The surface this nanobody covers on Shimwellia enterobactin synthase component D combines a hydrophobic helical patch, a polar centre of mixed charge, and a flank of basic and aromatic side chains. The structures and binding outcomes described here are computed predictions, with no measurements behind them.

Target sequence: MPAFIRNVTLSPHPHQPGALCCEVHFNPAAWQDTLFSQLGILRPAHLARAVPKRLAEYLAGRYACQQILRHWGITADITSGSNREPLWPPAVAGSLSHSAERALALLIPARYGLSPGVDIEMADARTLLSIASAIATPEEQAQFSTCGLTDYHGLLLTFSAKESLFKALYPQVGRYFGCDAAALYALDMAQQQFVLQLRETLAPAAVRGTLYRGNFSLTNGGVMTSLFCAG

Starting nanobody: EVQLVESGGGLVQPGGSLRLSCAASGRTFIFYASGWFRQAPGKGRELVASIRGFRGDIYYPDSVEGRFTISRDNAKRMVYLQMNSLRAEDTAVYYCAAADFKSYEDLELYWGQGTQVTVSS

Predicted complex (target, then binder):
């Protein structure tokens, strides 16, 4: 294994039957132009002049997807659309995220009729706290202390949950929407679950008031969230 | 709905300085990923600075390293490019690009209209 890939963990999603997670720890400093060919991943034309760090993130994410696809016996490339979103082969639906030197893929067979969203996040605390009102309303923020969360973890969890919802809904919505499109409706710290409620209609199957349940995990400096939407 | 507007361009002598600003307007916007690109006549657009994620990971290509500095102020919804020791080859239209959510391919979700920087004696 080249030094570029440090560690690979393939596991079932803890809450959604049929879904697999793959986490890749990678070393951007070990980037080499031959890595796409060595790992059997197509180098996309839109990254022809991208900096090594961006190429490393792309490759690690596609490598994570490849591990899941190989586990299912699927040979397919994950390409990019006009808005640079991943284009999943017809048999699967998926979501990607990266932060620091970690890439995370969450895939589910398409027959489940679900669209996944996944997000891994960490932040500089001062930066995150300075934008609290852009992430969450005062009503949403009031839930943090009730649940025993610091403002840092509460805001990071809320942002990550909304990011995961964005990724899960994007295939049916087809446009970007911000944090204010949804509200943190509830947190269950014992079950590590969150609920988001849409504040507006985004698509015919994503109407104002719709509730979306997802899962989170917290670390010392970060958060990971995931959820699945019908569609 | 989100609009990015650049300002601060102009005519400057070689060795001079300019500070470019990029303001976001419209709906609530967080500069999760942002960058400055430039395009000289007859050439492709090139990245000259970026800052990504809440940890603020910064990148500069060799052509501007040590001379240009990107910064952002999310509370004011602003991104800046401080350009020092300007050279004739820095002449270009400078564009702000940004994303407020971590998308599948972040950074280039929204674009400004551009601001002209001209370096000549």
């Amino acid at each position: 294994m080249p030094a570029f890939i440090r560690n690979v963990t393939l596991s079932p999603h803890p809450h959604q039957p049929g879904a697999l997670c793959c986490e890749v720890h990678f070393n951007p400093a070990a980037w080499q132009d031959t890595l796409f060919s060595q790992l059997g991943i197509l180098r996309p034309a839109h990254l022809a002049r991208a900096v090594p760090k961006r190429l490393a993130e792309y490759l690690a994410g596609r490598y994570a997807c490849q591990q899941i696809l190989r586990h299912w016996g699927i040979t397919a490339d994950i390409t990019s659309g006009s808005n640079r979103e991943p284009l999943w082969p017809p048999a699967v639906a998926g979501s990607l995220s990266h932060s620091a030197e970690r890439a995370l893929a969450l895939l589910i067979p398409a027959r489940y009729g679900l669209s996944p969203g996944v997000d891994i996040e960490m932040a500089d605390a001062r930066t995150l706290l300075s934008i609290a009102s852009a992430i969450a309303t005062p009503e949403e923020q009031a839930q943090f202390s009730t649940c025993g969360l610091t403002d840092y973890h509460g805001l990071l969890l809320t942002f990550s949950a909304k990011e995961s919802l964005f990724k899960a809904l994007y295939p049916q919505v087809g446009r970007y929407f911000g944090c204010d499109a949804a509200a943190l409706y509830a947190l269950d710290m014992a079950q590590q679950q969150f609920v988001l409620q849409l504040r507006e209609t985004l698509a015919p199957a994503a109407v104002r008031g719709t509730l979306y349940r997802g899962n989170f995990s917290l670390t010392n400096g970060g958060v990971m969230t995931s959820l699945f939407c019908a569609g | 709905e989100v609009q990015l507007v650049e300002s601060g361009g102009g005519l400057v002598q070689p060795g001079g300085s300019l500070r470019l600003s990029c303001a976001a307007s419209g709906r609530t916007f967080i500069f999760y990923a942002s960058g400055w690109f430039r395009q000289a006549p007859g050439k492709g657009r090139e990245l000259v600075a970026s800052i990504r994620g809440f940890r603020g990971d910064i990148y500069y290509p060799d052509s501007v390293e040590g001379r240009f500095t990107i910064s952002r102020d999310n509370a004011k919804r602003m991104v800046y490019l401080q350009m020092n020791s300007l050279r004739a080859e820095d002449t270009a239209v400078y564009y702000c690009a940004a994303a407020d959510f971590k998308s599948y391919e972040d950074l280039e979700l929204y674009w400004g209209q551009g601001t002209q920087v001209t370096v000549s004696s």

Numbering is sequential along each chain. Each round mutates the template, meaning the best binder so far.

Round 1 makes Y32L in CDR1 and F101K in CDR3. The tyrosine hydrogen-bonds to target E121 and touches F159, while the phenylalanine lies against target F166, F177 and G178. From what the model says, the pair likely diminishes binding greatly. No reliable pose emerges, perhaps because two aromatic contacts go at once.

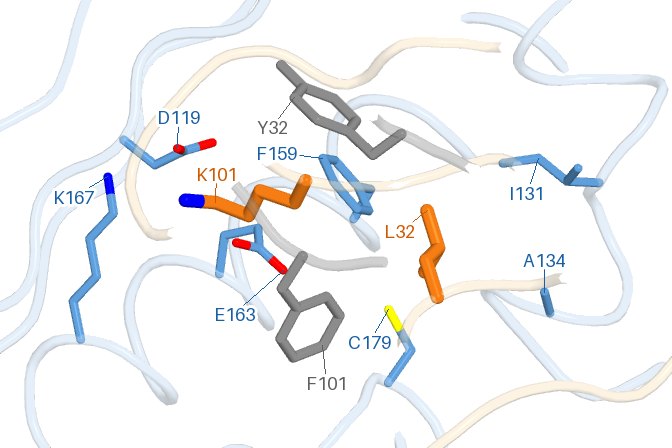
F101K and Y32L, with old side chains in gray, new ones in orange, and target residues including F159, E163 and K167 in blue. Only one of the repeated predictions is pictured each time, with dashes for its possible hydrogen bonds; only those that persist from model to model count as bonds in the text.

Round 2 makes R55D in CDR2, where the arginine rests on target M122 and A123, and F101T, replacing the ring beside target F166. The predicted affinity class is improved, and this becomes the template. Binder D55 only grazes the target, but T101 hydrogen-bonds to target E163 and meets Y176. A small hydroxyl side chain may suit this partly polar spot.

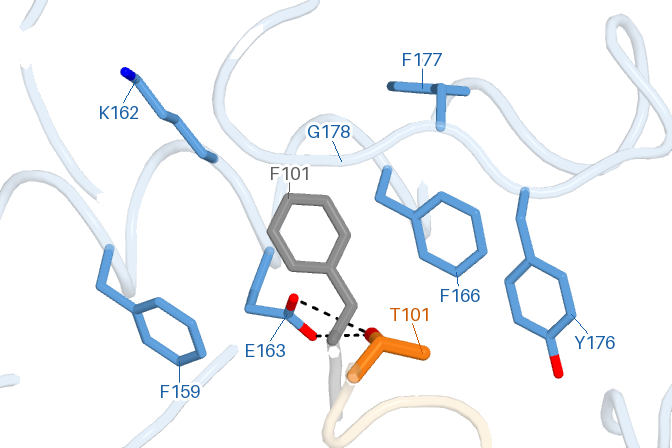
F101T among target E163, F166, Y176 and F177.

Round 3 combines I30V, R52K and L109I, one in each CDR. The isoleucine contacts target I131 and A134, the arginine forms a salt bridge with target E57, and the leucine brushes target Y176. The prediction is probably a worse binder, so the template stays. Binder I109 settles against target Y176, but the valine loses target I131 and the lysine loses the bridge. Both shorter side chains may lack the necessary reach.

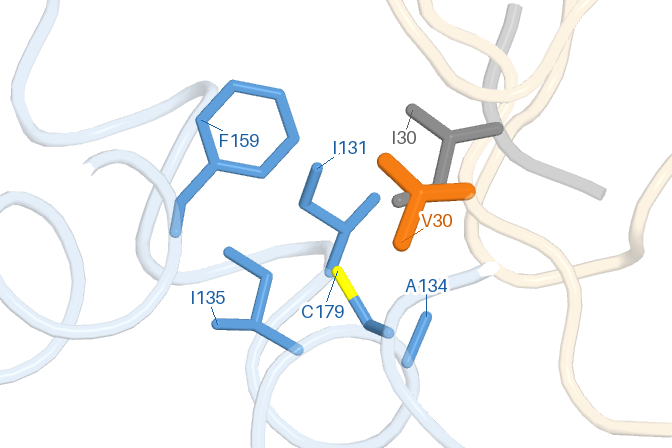
I30V near target I131, A134 and I135.

Round 4 makes T28S, D55V and D106S. The old residues respectively touch target A134, skim target A123 and D124, and pair with target R84. Of note, the set greatly weakens predicted affinity and is dropped. The binder cannot be placed with confidence, leaving the cause unresolved.

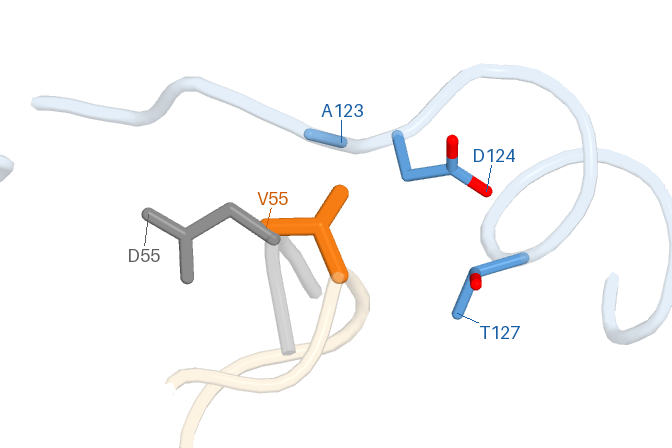
D55V laid onto the template's pose, beside target A123, D124 and T127.

Round 5 removes two CDR3 hydroxyls through S103A and Y104F. The serine hydrogen-bonds to target E163, and the tyrosine to target Y170. According to the model, this likely enhances binding, and both mutations carry forward. Binder A103 still sits against target F166 and K167, while F104 keeps most of the tyrosine's neighbours and adds target P86. Nonpolar fit may matter more here than the hydrogen bonds.

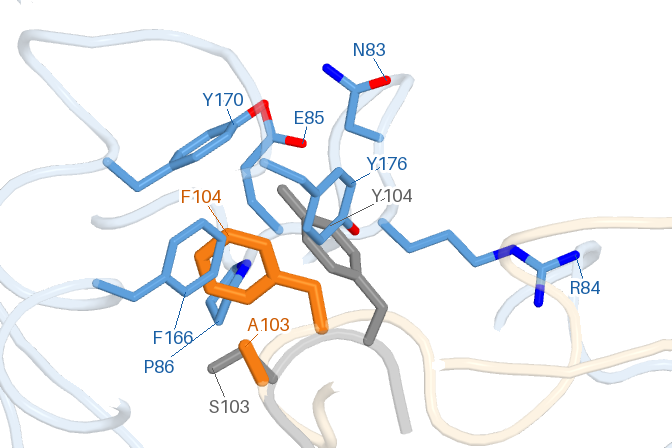
S103A and Y104F with target R84, P86, F166 and Y170.

Round 6 makes K102E and E108Y in CDR3. The lysine bridges to target D119 and E121 and hydrogen-bonds to S97; the glutamate pairs with target R84. The computed affinity class is improved, and the template takes both. Binder E102 keeps the bond to target S97 and bridges to K167, while binder E105 gains a bridge to target R62. These pairings may offset placing an acid near target D119 and E121. Binder Y108 makes no lasting contact.

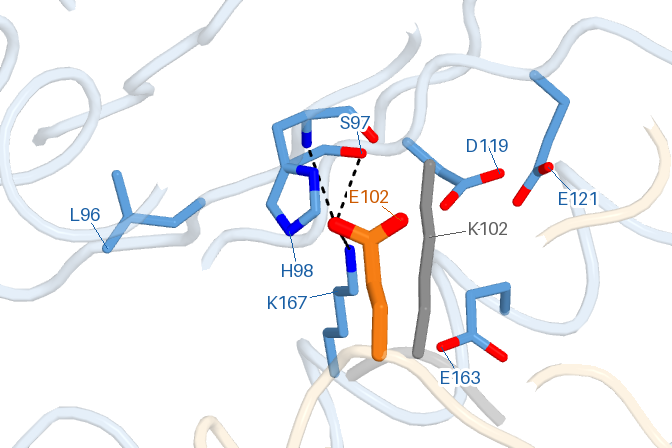
K102E amid target S97, D119, E121 and K167.

Round 7 makes D100R, D106G and L109E in CDR3. Binder D100 hydrogen-bonds to target Y176, binder D106 leans on target R84, and the leucine now has no stable partner. The model marks this as probably a better binder, and all three are kept. The arginine lies against target Y176, with the other two making little or no contact. Elsewhere, binder I30 gains target I135 and binder Y32 lets go of target E121. The contacts offer no clear explanation.

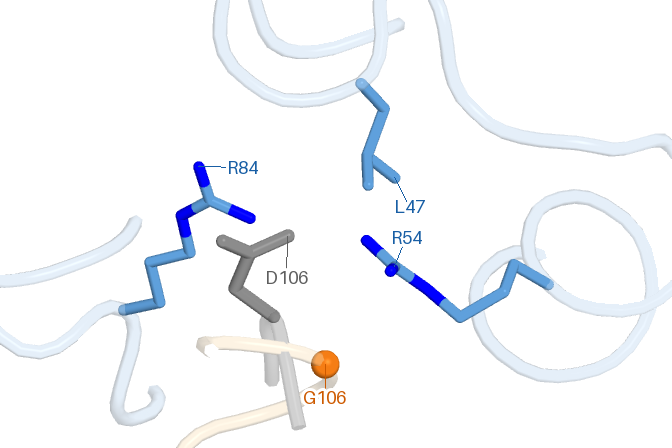
D106G near target R54 and R84.

Round 8 makes Y59F in CDR2, beside target V51, and L107F in CDR3, beside target N83 and R84. The pair weakens modelled affinity for the target and is set aside. Both phenylalanines keep the same partners, so direct contacts do not explain the decline, though binder E105 loses touch with target Y58.

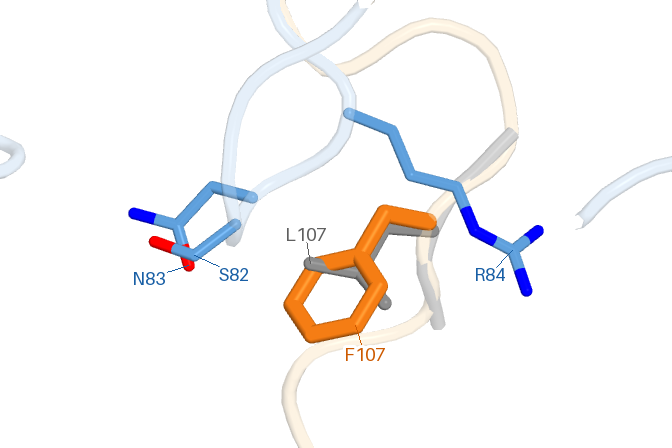
L107F beside target S82, N83 and R84.

Round 9 combines I30F, F54V and G56L. Binder I30 and the CDR2 residue F54 share the hydrophobic patch at target I131 and F159, while the glycine has no regular contact. From what the model says, binding likely falls sharply, and the template stands. The leucine reaches target D124, but neither of the other new residues touches target I131 or F159. Uncovering that patch is a plausible cost.

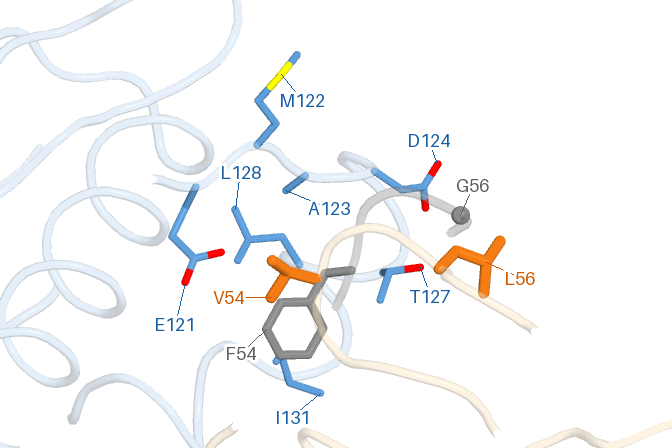
F54V and G56L near target A123, D124, L128 and I131.

Round 10 makes G53A and G56L, replacing CDR2 glycines that have no steady target partner. The predicted affinity class is severely compromised, and neither is kept. No dependable pose is found. The loop may need backbone shapes that glycine adopts most easily.

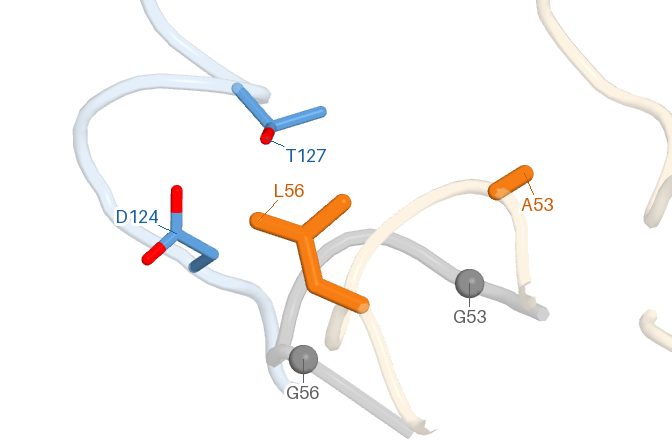
G53A and G56L with target D124 and T127.

Round 11 pairs G53A with A99S in CDR3, where the alanine also lacks a stable target contact. The calculation points to a much worse binder, so the template holds. The pose is again uncertain. The shared G53A suggests a problem of loop shape, but it is never tested alone.

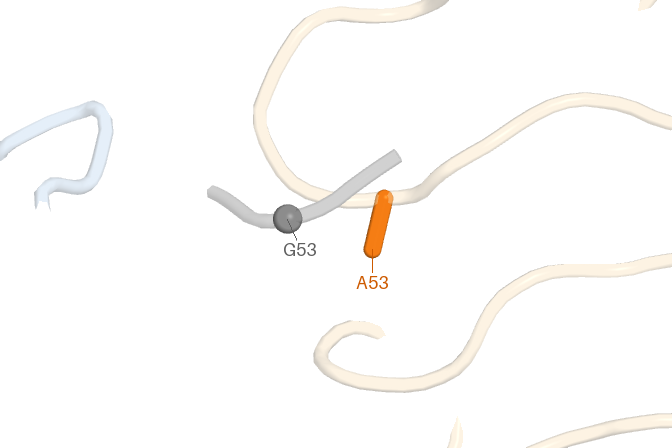
G53A, with no target residue close enough to draw.

Round 12 makes Y59L and Y108Q, replacing tyrosines that rest on target V51 and graze target R54, respectively. Note that this greatly weakens predicted affinity and is discarded. The leucine adds target K53 and R54 and the glutamine brushes target R84, but binder E102 loses its packing against target S97 and K167. The harm may be indirect, through a shift in CDR3.

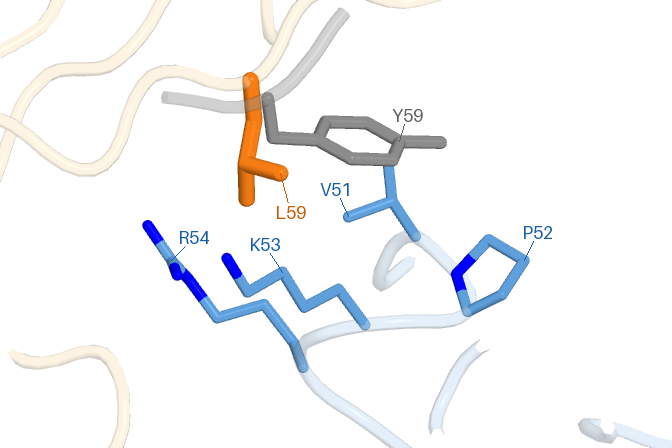
Y59L beside target V51, K53 and R54.

Round 13 combines I30F, I58T and A99S. Of the old residues, only I30 consistently meets the target, at the hydrophobic patch. By the model's account, the set likely diminishes binding greatly, and none is retained. Binder F30 keeps only target I131, while binder R52 and F54 lose their bonds to target E57 and D124. A bulky ring may displace the neighbouring CDR2, although the other mutations could contribute.

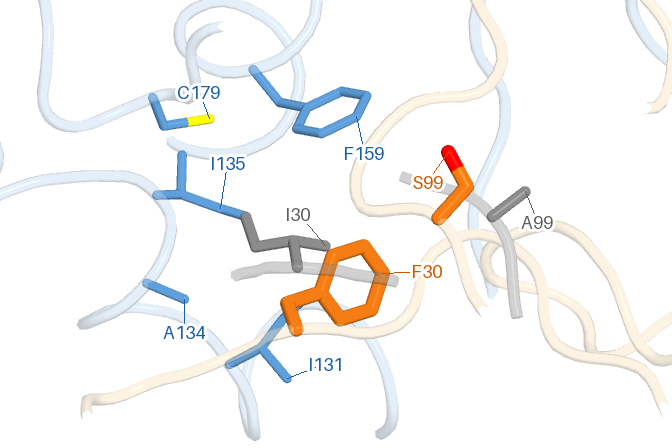
I30F and A99S with target I131, A134, I135 and F159.

Round 14 makes F104Y and L107R. The phenylalanine contacts target N83, E85, F166 and Y170, and the leucine target N83 and R84. The expected affinity class is heavily compromised, leaving the template unchanged. The arginine gains hydrogen bonds to target Y176 and the N83 backbone, but the tyrosine retains only target F166 and Y170. As in round 5, the ring may fit better without a hydroxyl.

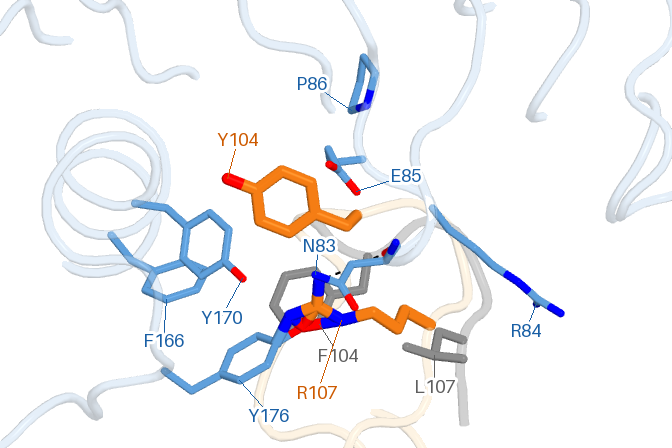
F104Y and L107R among target N83, F166, Y170 and Y176.

Round 15 makes F29M in CDR1 and Y108V, replacing rings that only skim target Y176 and R54, respectively. The prediction is probably a far worse binder, and it is passed over. Neither new residue holds a contact, and binder E102 loses its hydrogen bond to target S97. The rings may help support the binder's own loops.

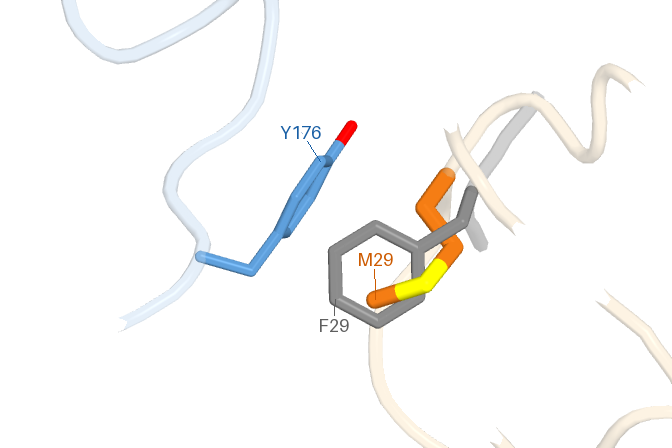
F29M near target Y176.

Round 16 makes E102R and L107M. The glutamate bonds to target S97 and K167, and the leucine lies on target N83 and R84. The pair sharply weakens computed affinity and is not adopted. The arginine bridges to target E121 but gives up both of those bonds, and the methionine keeps only target R84. Together with round 6, this suggests that pairing with target K167 is worth more than pairing with the nearby acids.

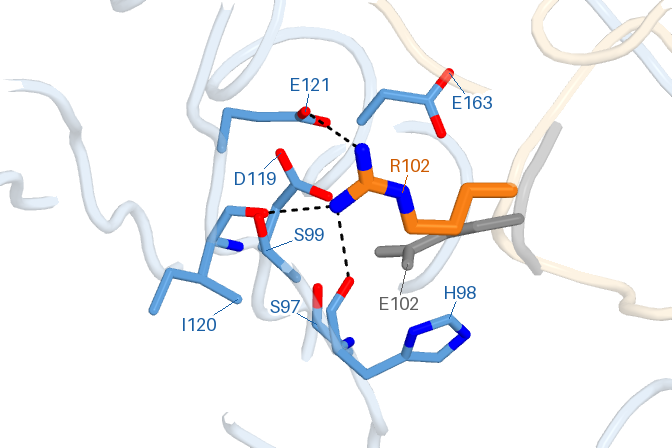
E102R near target S97, H98, D119 and E121.

The best design is the template from round 7, carrying R55D, D100R, F101T, K102E, S103A, Y104F, D106G, E108Y and L109E. It is predicted to bind far better than the start, with a confidently modelled interface.

Final nanobody: EVQLVESGGGLVQPGGSLRLSCAASGRTFIFYASGWFRQAPGKGRELVASIRGFDGDIYYPDSVEGRFTISRDNAKRMVYLQMNSLRAEDTAVYYCAAARTEAFEGLYEYWGQGTQVTVSS

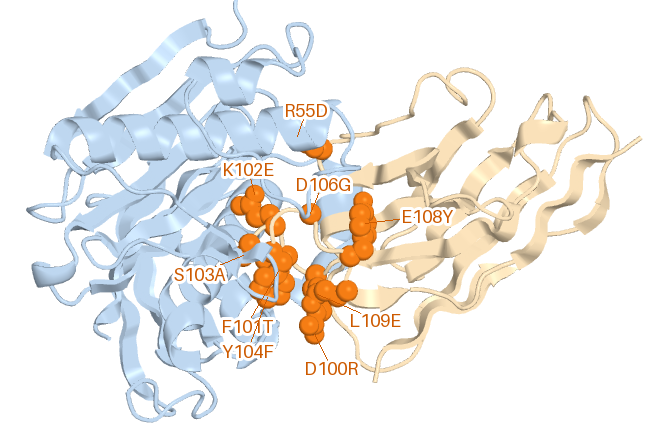
The whole final complex, with the target pale blue, the binder pale orange, and side chains that differ from the start as orange spheres.

The predictions favor a binder that covers target I131 and F159 with isoleucine at 30 and phenylalanine at 54, while binder R52 and D57 pair with target E57 and K53. In CDR3 they favor a small hydroxyl at 101 for target E163, acids at 102 and 105 for target K167 and R62, alanine and phenylalanine at 103 and 104 against target F166, and leucine at 107 beside target N83. On the binder, they disfavor resizing I30 or F54, a positive charge at 102, a hydroxyl on the ring at 104, and replacing G53, G56, Y59 or Y108. Because every mutation comes with others, each preference is an inference from combinations.